# Substitutions in a minibinder against a NIPSNAP domain-containing protein

The starting design was an 81-residue helical minibinder set against a bacterial NIPSNAP domain-containing protein. All structures and changes in binding described here were computed, not measured.

Target: MIVEQRDYLLRPGAAAHYVRLWEEYGREPQVRILGNLLGCWTTEVGDLNTLVYFWGFESLEDRAERRAVLAGDEAFASFRGHVRDLLVRQTNRLLVPAGTRTPAGRS

Starting binder: GDEEKIERIKREVAEEIERLREAAERGEAEMEDAAEAGKRLRERARETISDPELKKALARSIRVTFAFFYDEMYNLDLEHR

Co-folded model of the target and the binder:
Amino acid sequence: MIVEQRDYLLRPGAAAHYVRLWEEYGREPQVRILGNLLGCWTTEVGDLNTLVYFWGFESLEDRAERRAVLAGDEAFASFRGHVRDLLVRQTNRLLVPAGTRTPAGRS
Amino acid sequence: GDEEKIERIKREVAEEIERLREAAERGEAEMEDAAEAGKRLRERARETISDPELKKALARSIRVTFAFFYDEMYNLDLEHR
């Protein structure tokens, strides 16, 4: 499994607003198309005003296929329009298992 | 053979991405334009390449290349704010 971490740097104070818009407009197209939302967090300490999403994919090819569909999706385009003024920058990284033992009983 | 055609299509992909990047920097292209270009170029690869395995590999390569470009497009749109 490949994990993608996507960080969204937001305007100060915008995280709650962004989350409301995402729940209303963004969740449906992204979950439908990307398939495996692992979770979403916001920063409490450190690089503030940051929303962090984790997505799981079968492979880099699986991710590429799903992201191509998402890029052309009208509902996703509408969501991007709703949140455009709250976003400052988006970054990501693609992660692979480090080979460590999974914590017992938490999956 | 197919090798020369593959290299030509790869150049076309790079050229199209550069054209889209430049347009997006001027506020004249959006994510959906990039998605359509990626789809069109994958279709072109399927129409042009004869070897089934090379055809599939090229389409996959184009899809991966555009996946990185979609991430770039996300930020290009924000730069006009």

The binder's third helix supplied most of the interface. Its Arg60, Arg63, Ala67 and Tyr70 lay along a target helix, while its Asp71, Tyr74 and Asn75 reached the target's strands. The second helix added contacts through Met31, Glu32 and Ala35.

Each candidate was made from the running best, and only improvements were carried forward. Residues belong to the binder unless assigned to the target.

## 1. Asp71→Ser

The Asp71→Ser variant's affinity was estimated to be far lower than that of the starting design. Asp71 had formed salt bridges with target Arg6 and Arg63 and a hydrogen bond to target Asn92. The variant could not be placed reliably, plausibly because short, neutral serine cannot balance those arginines.

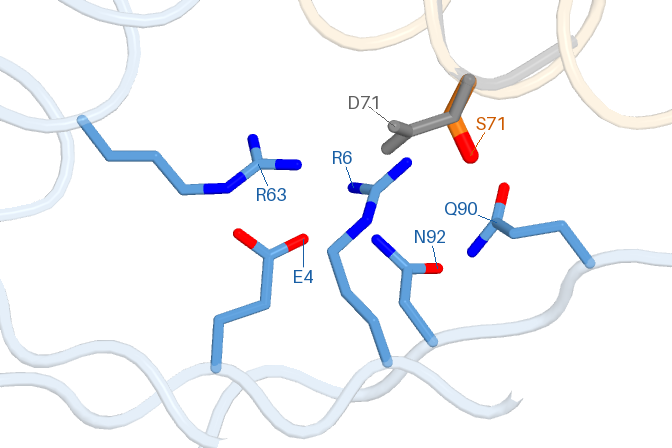
Asp71→Ser overlaid on the earlier pose, with the old side chain gray, the new one orange, and target Arg6, Arg63 and Asn92 blue. Each close-up shows one of several predicted models, with close polar atoms joined by dashes; the text follows the consensus of the predictions, so the two can differ.

## 2. Tyr74→Leu

The Tyr74→Leu substitution was predicted to compromise affinity. The tyrosine had rested against target Tyr8, Arg80, Leu87 and Gln90, and without it the binder's position became uncertain. Leucine probably covers too little of this broad patch.

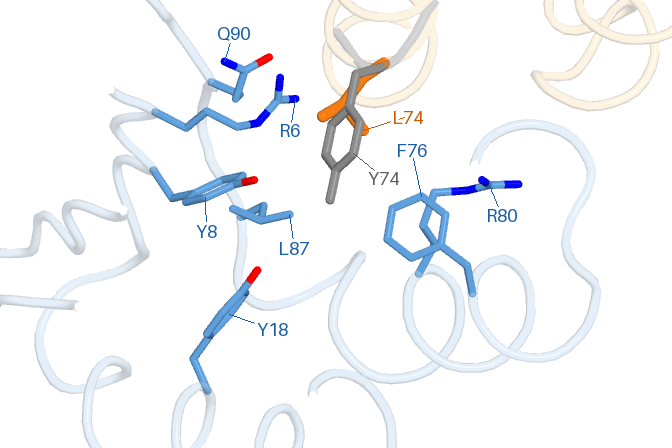
Tyr74→Leu among target Tyr8, Arg80, Leu87 and Gln90.

## 3. Arg63→Leu

In predicted binding, Arg63→Leu made the binder superior to the running best, and it was kept. Both side chains lay against target Ala64 and Glu65. Leucine may cover their nonpolar atoms while giving up less flexibility than arginine.

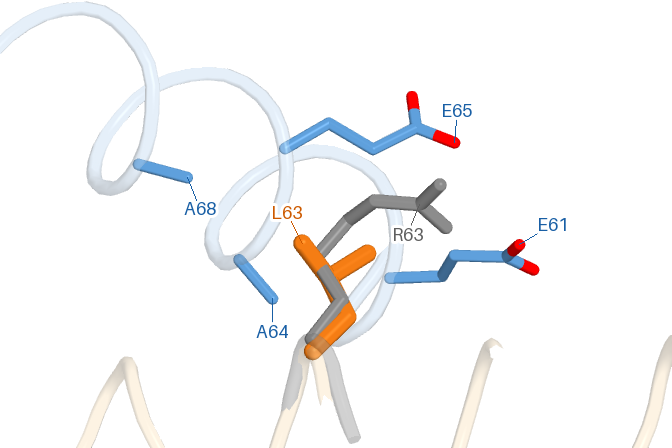
Arg63→Leu beside target Ala64 and Glu65.

## 4. Arg60→His and Asn75→Ser

For the variant with Arg60→His and Asn75→Ser, modelled binding deteriorated sharply. Histidine replaced the salt bridge to target Glu61 with a hydrogen bond. Serine gave up asparagine's hydrogen bond to the backbone of target Gln90, and binder Leu78 lost contact with target Arg84. Either substitution could have been responsible.

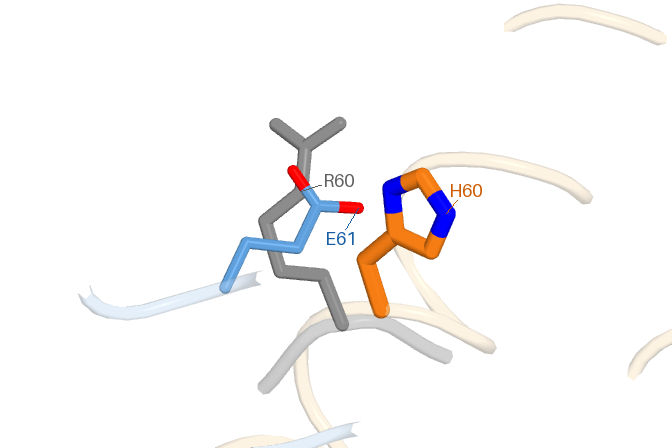
Arg60→His beside target Glu61.

## 5. Arg60→Lys

With Arg60→Lys, the binder was computed to outperform the running best, and took its place. Lysine kept both the packing and the salt bridge with target Glu61, so the contacts do not explain the gain.

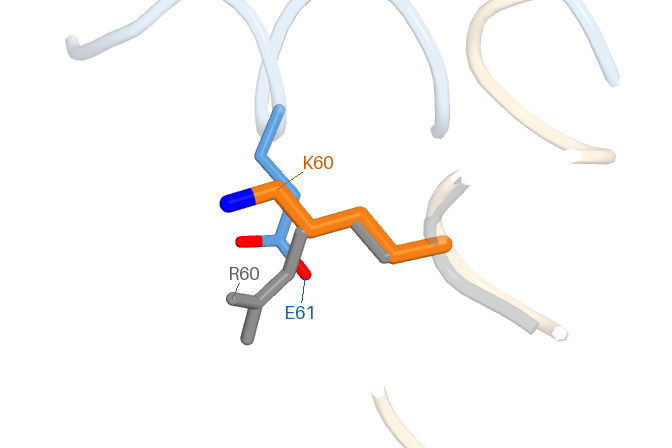
Arg60→Lys beside target Glu61.

## 6. Glu32→Lys and Arg81→Glu

With Glu32→Lys and Arg81→Glu, affinity was estimated to be higher than that of the running best, and both were carried forward. Position 32 lost its salt bridge to target Arg80 and only grazed target Ala71. Position 81 lost its bridge to target Asp85, but no longer held a positive charge near target Arg11 and Arg84.

Meanwhile, Tyr74 traded contact with target Leu87 for target Phe76 and gained a backbone hydrogen bond with target Arg80, which binder Met31 stopped touching. Reduced repulsion or this repacking may have helped, though neither substitution was tested alone.

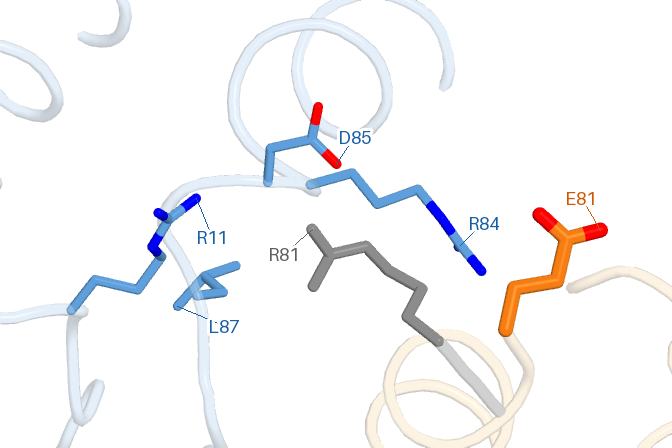
Arg81→Glu with target Arg11, Arg84 and Asp85.

## 7. Met73→Phe and Asp77→Leu

Together, Met73→Phe and Asp77→Leu compromised predicted affinity. Position 73 had no lasting contact before or after. Leu77 scarcely reached target Arg84, with which the aspartate had shared a backbone hydrogen bond. Tyr74's recent repacking reversed, and Met31 left target Ala71. A nonpolar side chain may be a poor neighbour for that arginine.

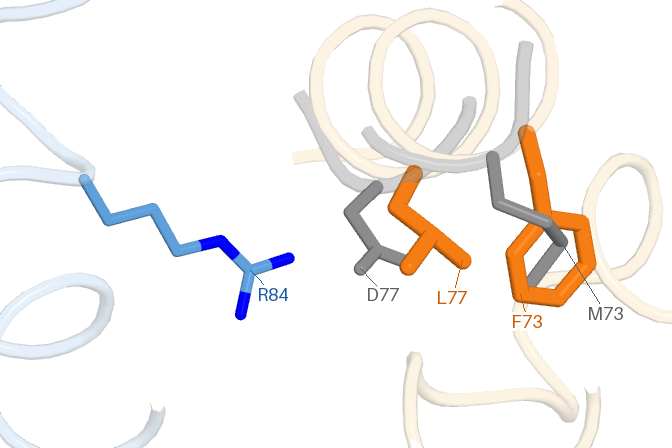
Asp77→Leu and Met73→Phe with target Arg84.

## 8. Asn75→Asp

In modelled binding, Asn75→Asp made the binder inferior to the running best. The hydrogen bond to the backbone of target Gln90 disappeared, as did Tyr74's bond with target Arg80. Aspartate has nearly asparagine's shape but lacks its amide donor, suggesting that hydrogen-bond donation mattered here.

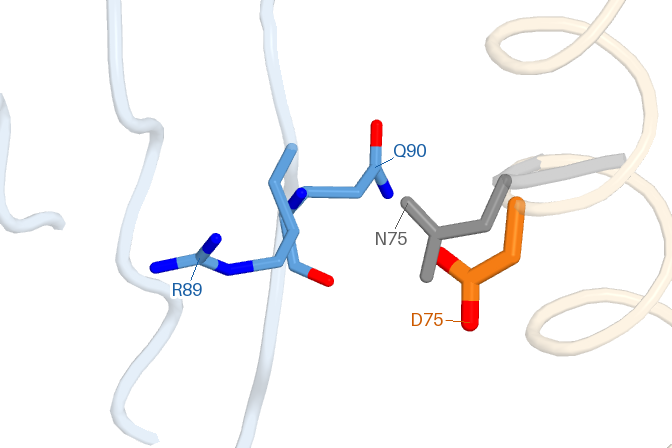
Asn75→Asp beside target Arg89 and Gln90.

## 9. Tyr74→Leu and Asn75→Gln

For the variant with Tyr74→Leu and Asn75→Gln, binding was expected to deteriorate. Glutamine, also an amide, preserved the bond to the backbone of target Gln90 and leaned on target Arg89. Leucine held on to target Arg80 but lost target Phe76 and Gln90. Given candidate 2, the missing ring was the likelier cause.

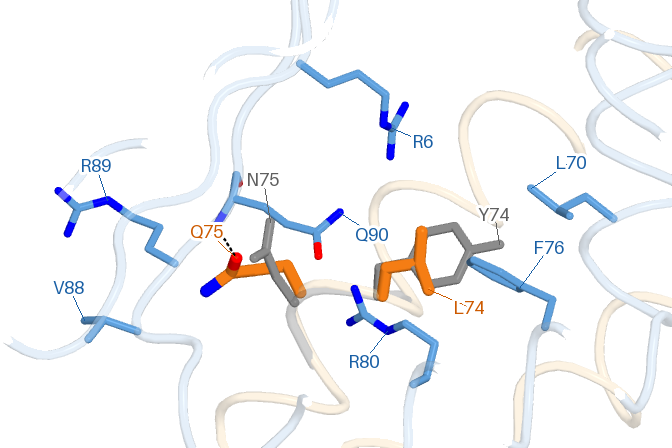
Tyr74→Leu and Asn75→Gln among target Phe76, Arg80, Arg89 and Gln90.

## 10. Ala35→Gly and Asp71→Glu

With Ala35→Gly and Asp71→Glu, the binder was predicted to underperform the running best by a wide margin. Glutamate kept both salt bridges, and Lys32 even gained bonds to target Ala71 and Glu74. However, glycine removed the methyl group that had met target Ala71. Glycine may also have loosened the helix, or the longer acid may have fitted with strain.

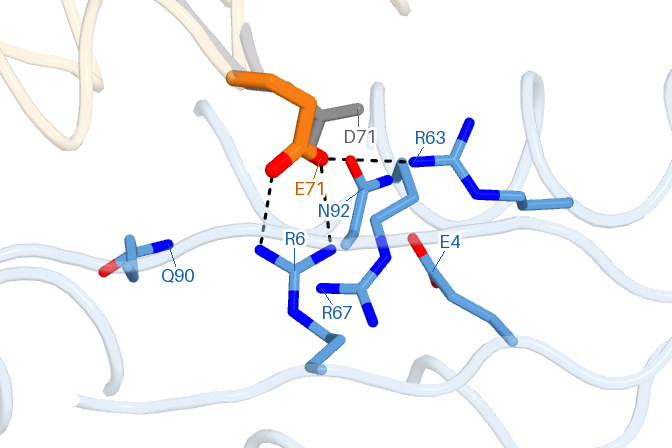
Asp71→Glu among target Glu4, Arg6, Arg63 and Asn92.

## 11. Leu63→Gln and Asp71→Thr

With Leu63→Gln and Asp71→Thr, affinity was estimated to be far below that of the running best. No dependable model of the complex emerged. Threonine, like serine, removed the charge facing target Arg6 and Arg63, while polar glutamine may have suited target Ala64 less well than leucine.

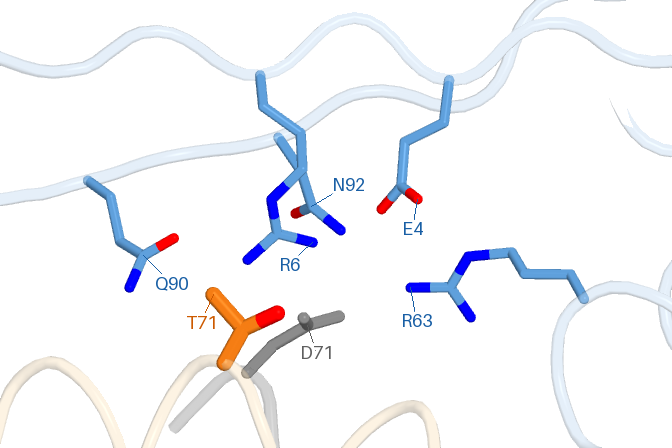
Asp71→Thr with target Arg6, Arg63 and Asn92.

## 12. Tyr74→Trp and Glu81→Arg

The pair Tyr74→Trp and Glu81→Arg boosted predicted affinity, giving a new running best. Tryptophan spanned target Tyr8 and Leu87 as well as target Phe76, Arg80 and Gln90. Glu30 gained a salt bridge to target Arg80, and Met31 settled against target Phe76 and Arg80. The restored Arg81 merely sat near the like-charged target Arg11, so the larger ring is a plausible explanation, but its effect was not isolated.

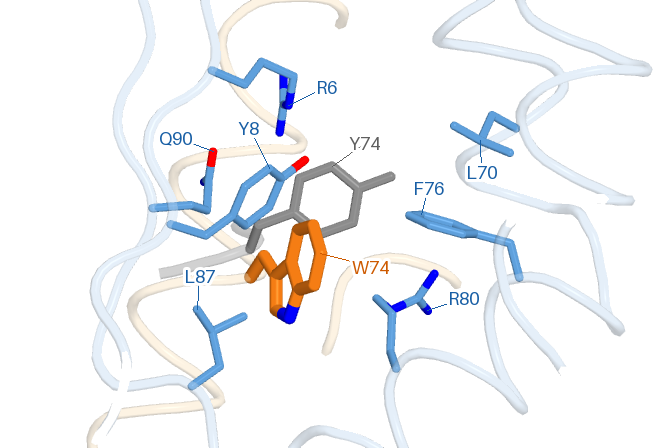
Tyr74→Trp among target Tyr8, Phe76, Arg80, Leu87 and Gln90.

## 13. Asp77→Trp

In computed binding, Asp77→Trp left the binder inferior to the running best. The ring lay against target Arg80 and Arg84, but the salt bridge to the latter was gone. So were the bridges from Glu30 to target Arg80 and from Lys32 to target Glu74. Added packing apparently could not repay the lost charge pairs.

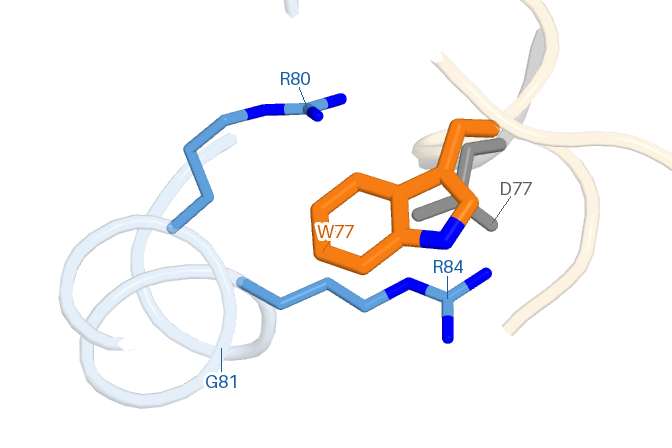
Asp77→Trp beside target Arg80 and Arg84.

## 14. Met31→Ile and Asp71→Phe

For the variant with Met31→Ile and Asp71→Phe, predicted binding deteriorated greatly. Phenylalanine touched the target's strands but could not replace aspartate's salt bridges or hydrogen bonds, probably a heavy cost. Isoleucine also fell short of target Phe76, and Glu30 lost its salt bridge.

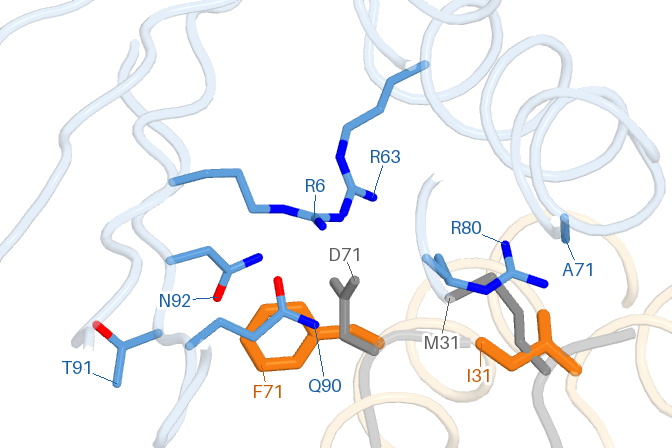
Asp71→Phe and Met31→Ile with target Arg6, Arg63, Ala71, Arg80 and Asn92.

## 15. Glu30→Tyr

With Glu30→Tyr, the binder was expected to underperform the running best. This loop residue had paired with target Arg80, whereas neutral tyrosine found no stable partner. Asp77 and Leu78 also each lost an interaction with target Arg84, suggesting that the charge pair helped seat the binder.

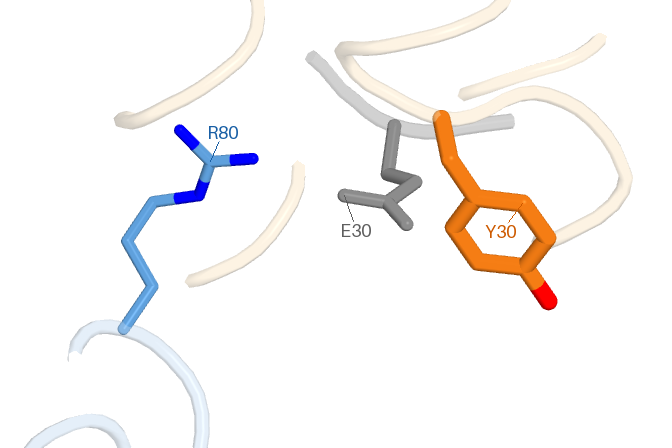
Glu30→Tyr with target Arg80.

## 16. Ala67→Ile

The Ala67→Ile variant's affinity was estimated to be much lower than that of the running best. Alanine had nestled against target Ala64, and the variant had no trustworthy placement. A bulky, branched side chain probably held the two helices apart.

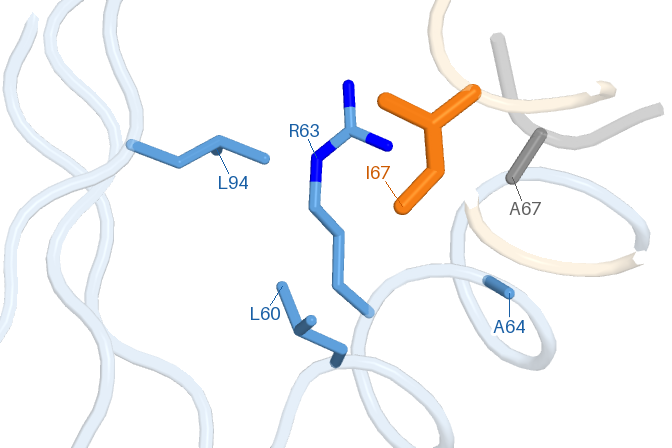
Ala67→Ile among target Leu60, Arg63, Ala64 and Leu94.

## 17. Arg42→Leu and Asp71→Tyr

Combining Arg42→Leu and Asp71→Tyr compromised modelled affinity. Position 42 lost only a glancing contact with target Ala68. Tyrosine lay along target Gln90, Thr91 and Asn92 without aspartate's salt bridges, probably the greater loss. The contacts do not show why the drop was milder than in candidate 14.

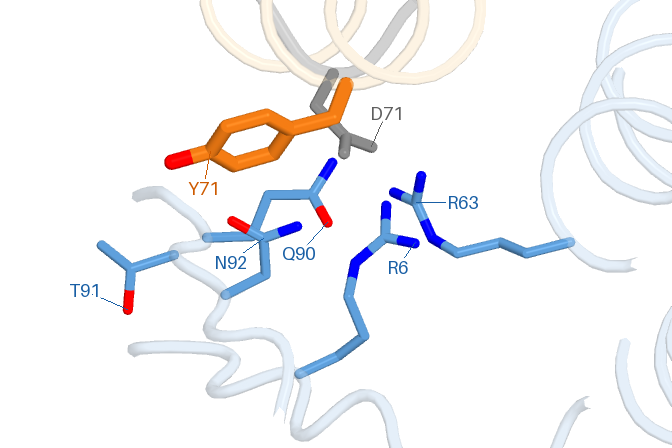
Asp71→Tyr among target Arg6, Arg63, Gln90 and Asn92.

## The final design and what the predictions favor

Candidate 12 was the overall best, with far better predicted binding than the start. It carried Glu32→Lys, Arg60→Lys, Arg63→Leu and Tyr74→Trp, and its interface was modelled with confidence.

Final binder: GDEEKIERIKREVAEEIERLREAAERGEAEMKDAAEAGKRLRERARETISDPELKKALAKSILVTFAFFYDEMWNLDLEHR

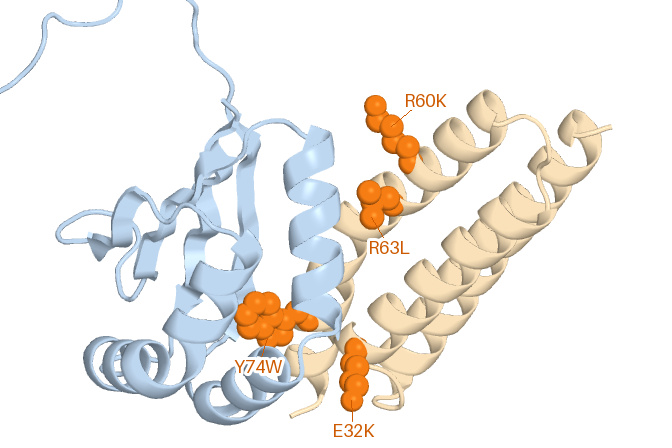
The final complex, with the target pale blue, the binder pale orange and side chains that differ from the start as orange spheres.

The predictions favor an interface built around aspartate at binder position 71, facing target Arg6 and Arg63, and a large aromatic ring at 74. Along the same helix they prefer lysine at 60, leucine at 63, a small residue at 67 and an amide at 75 to bond with the target's backbone. Acids at 30 and 77 suit target Arg80 and Arg84, respectively.

They argue against adding bulk at 67, shrinking 74, or trading those acids for nonpolar or aromatic side chains. Above all, they favor keeping Asp71: every candidate that replaced it fared worse, although only serine was tested alone.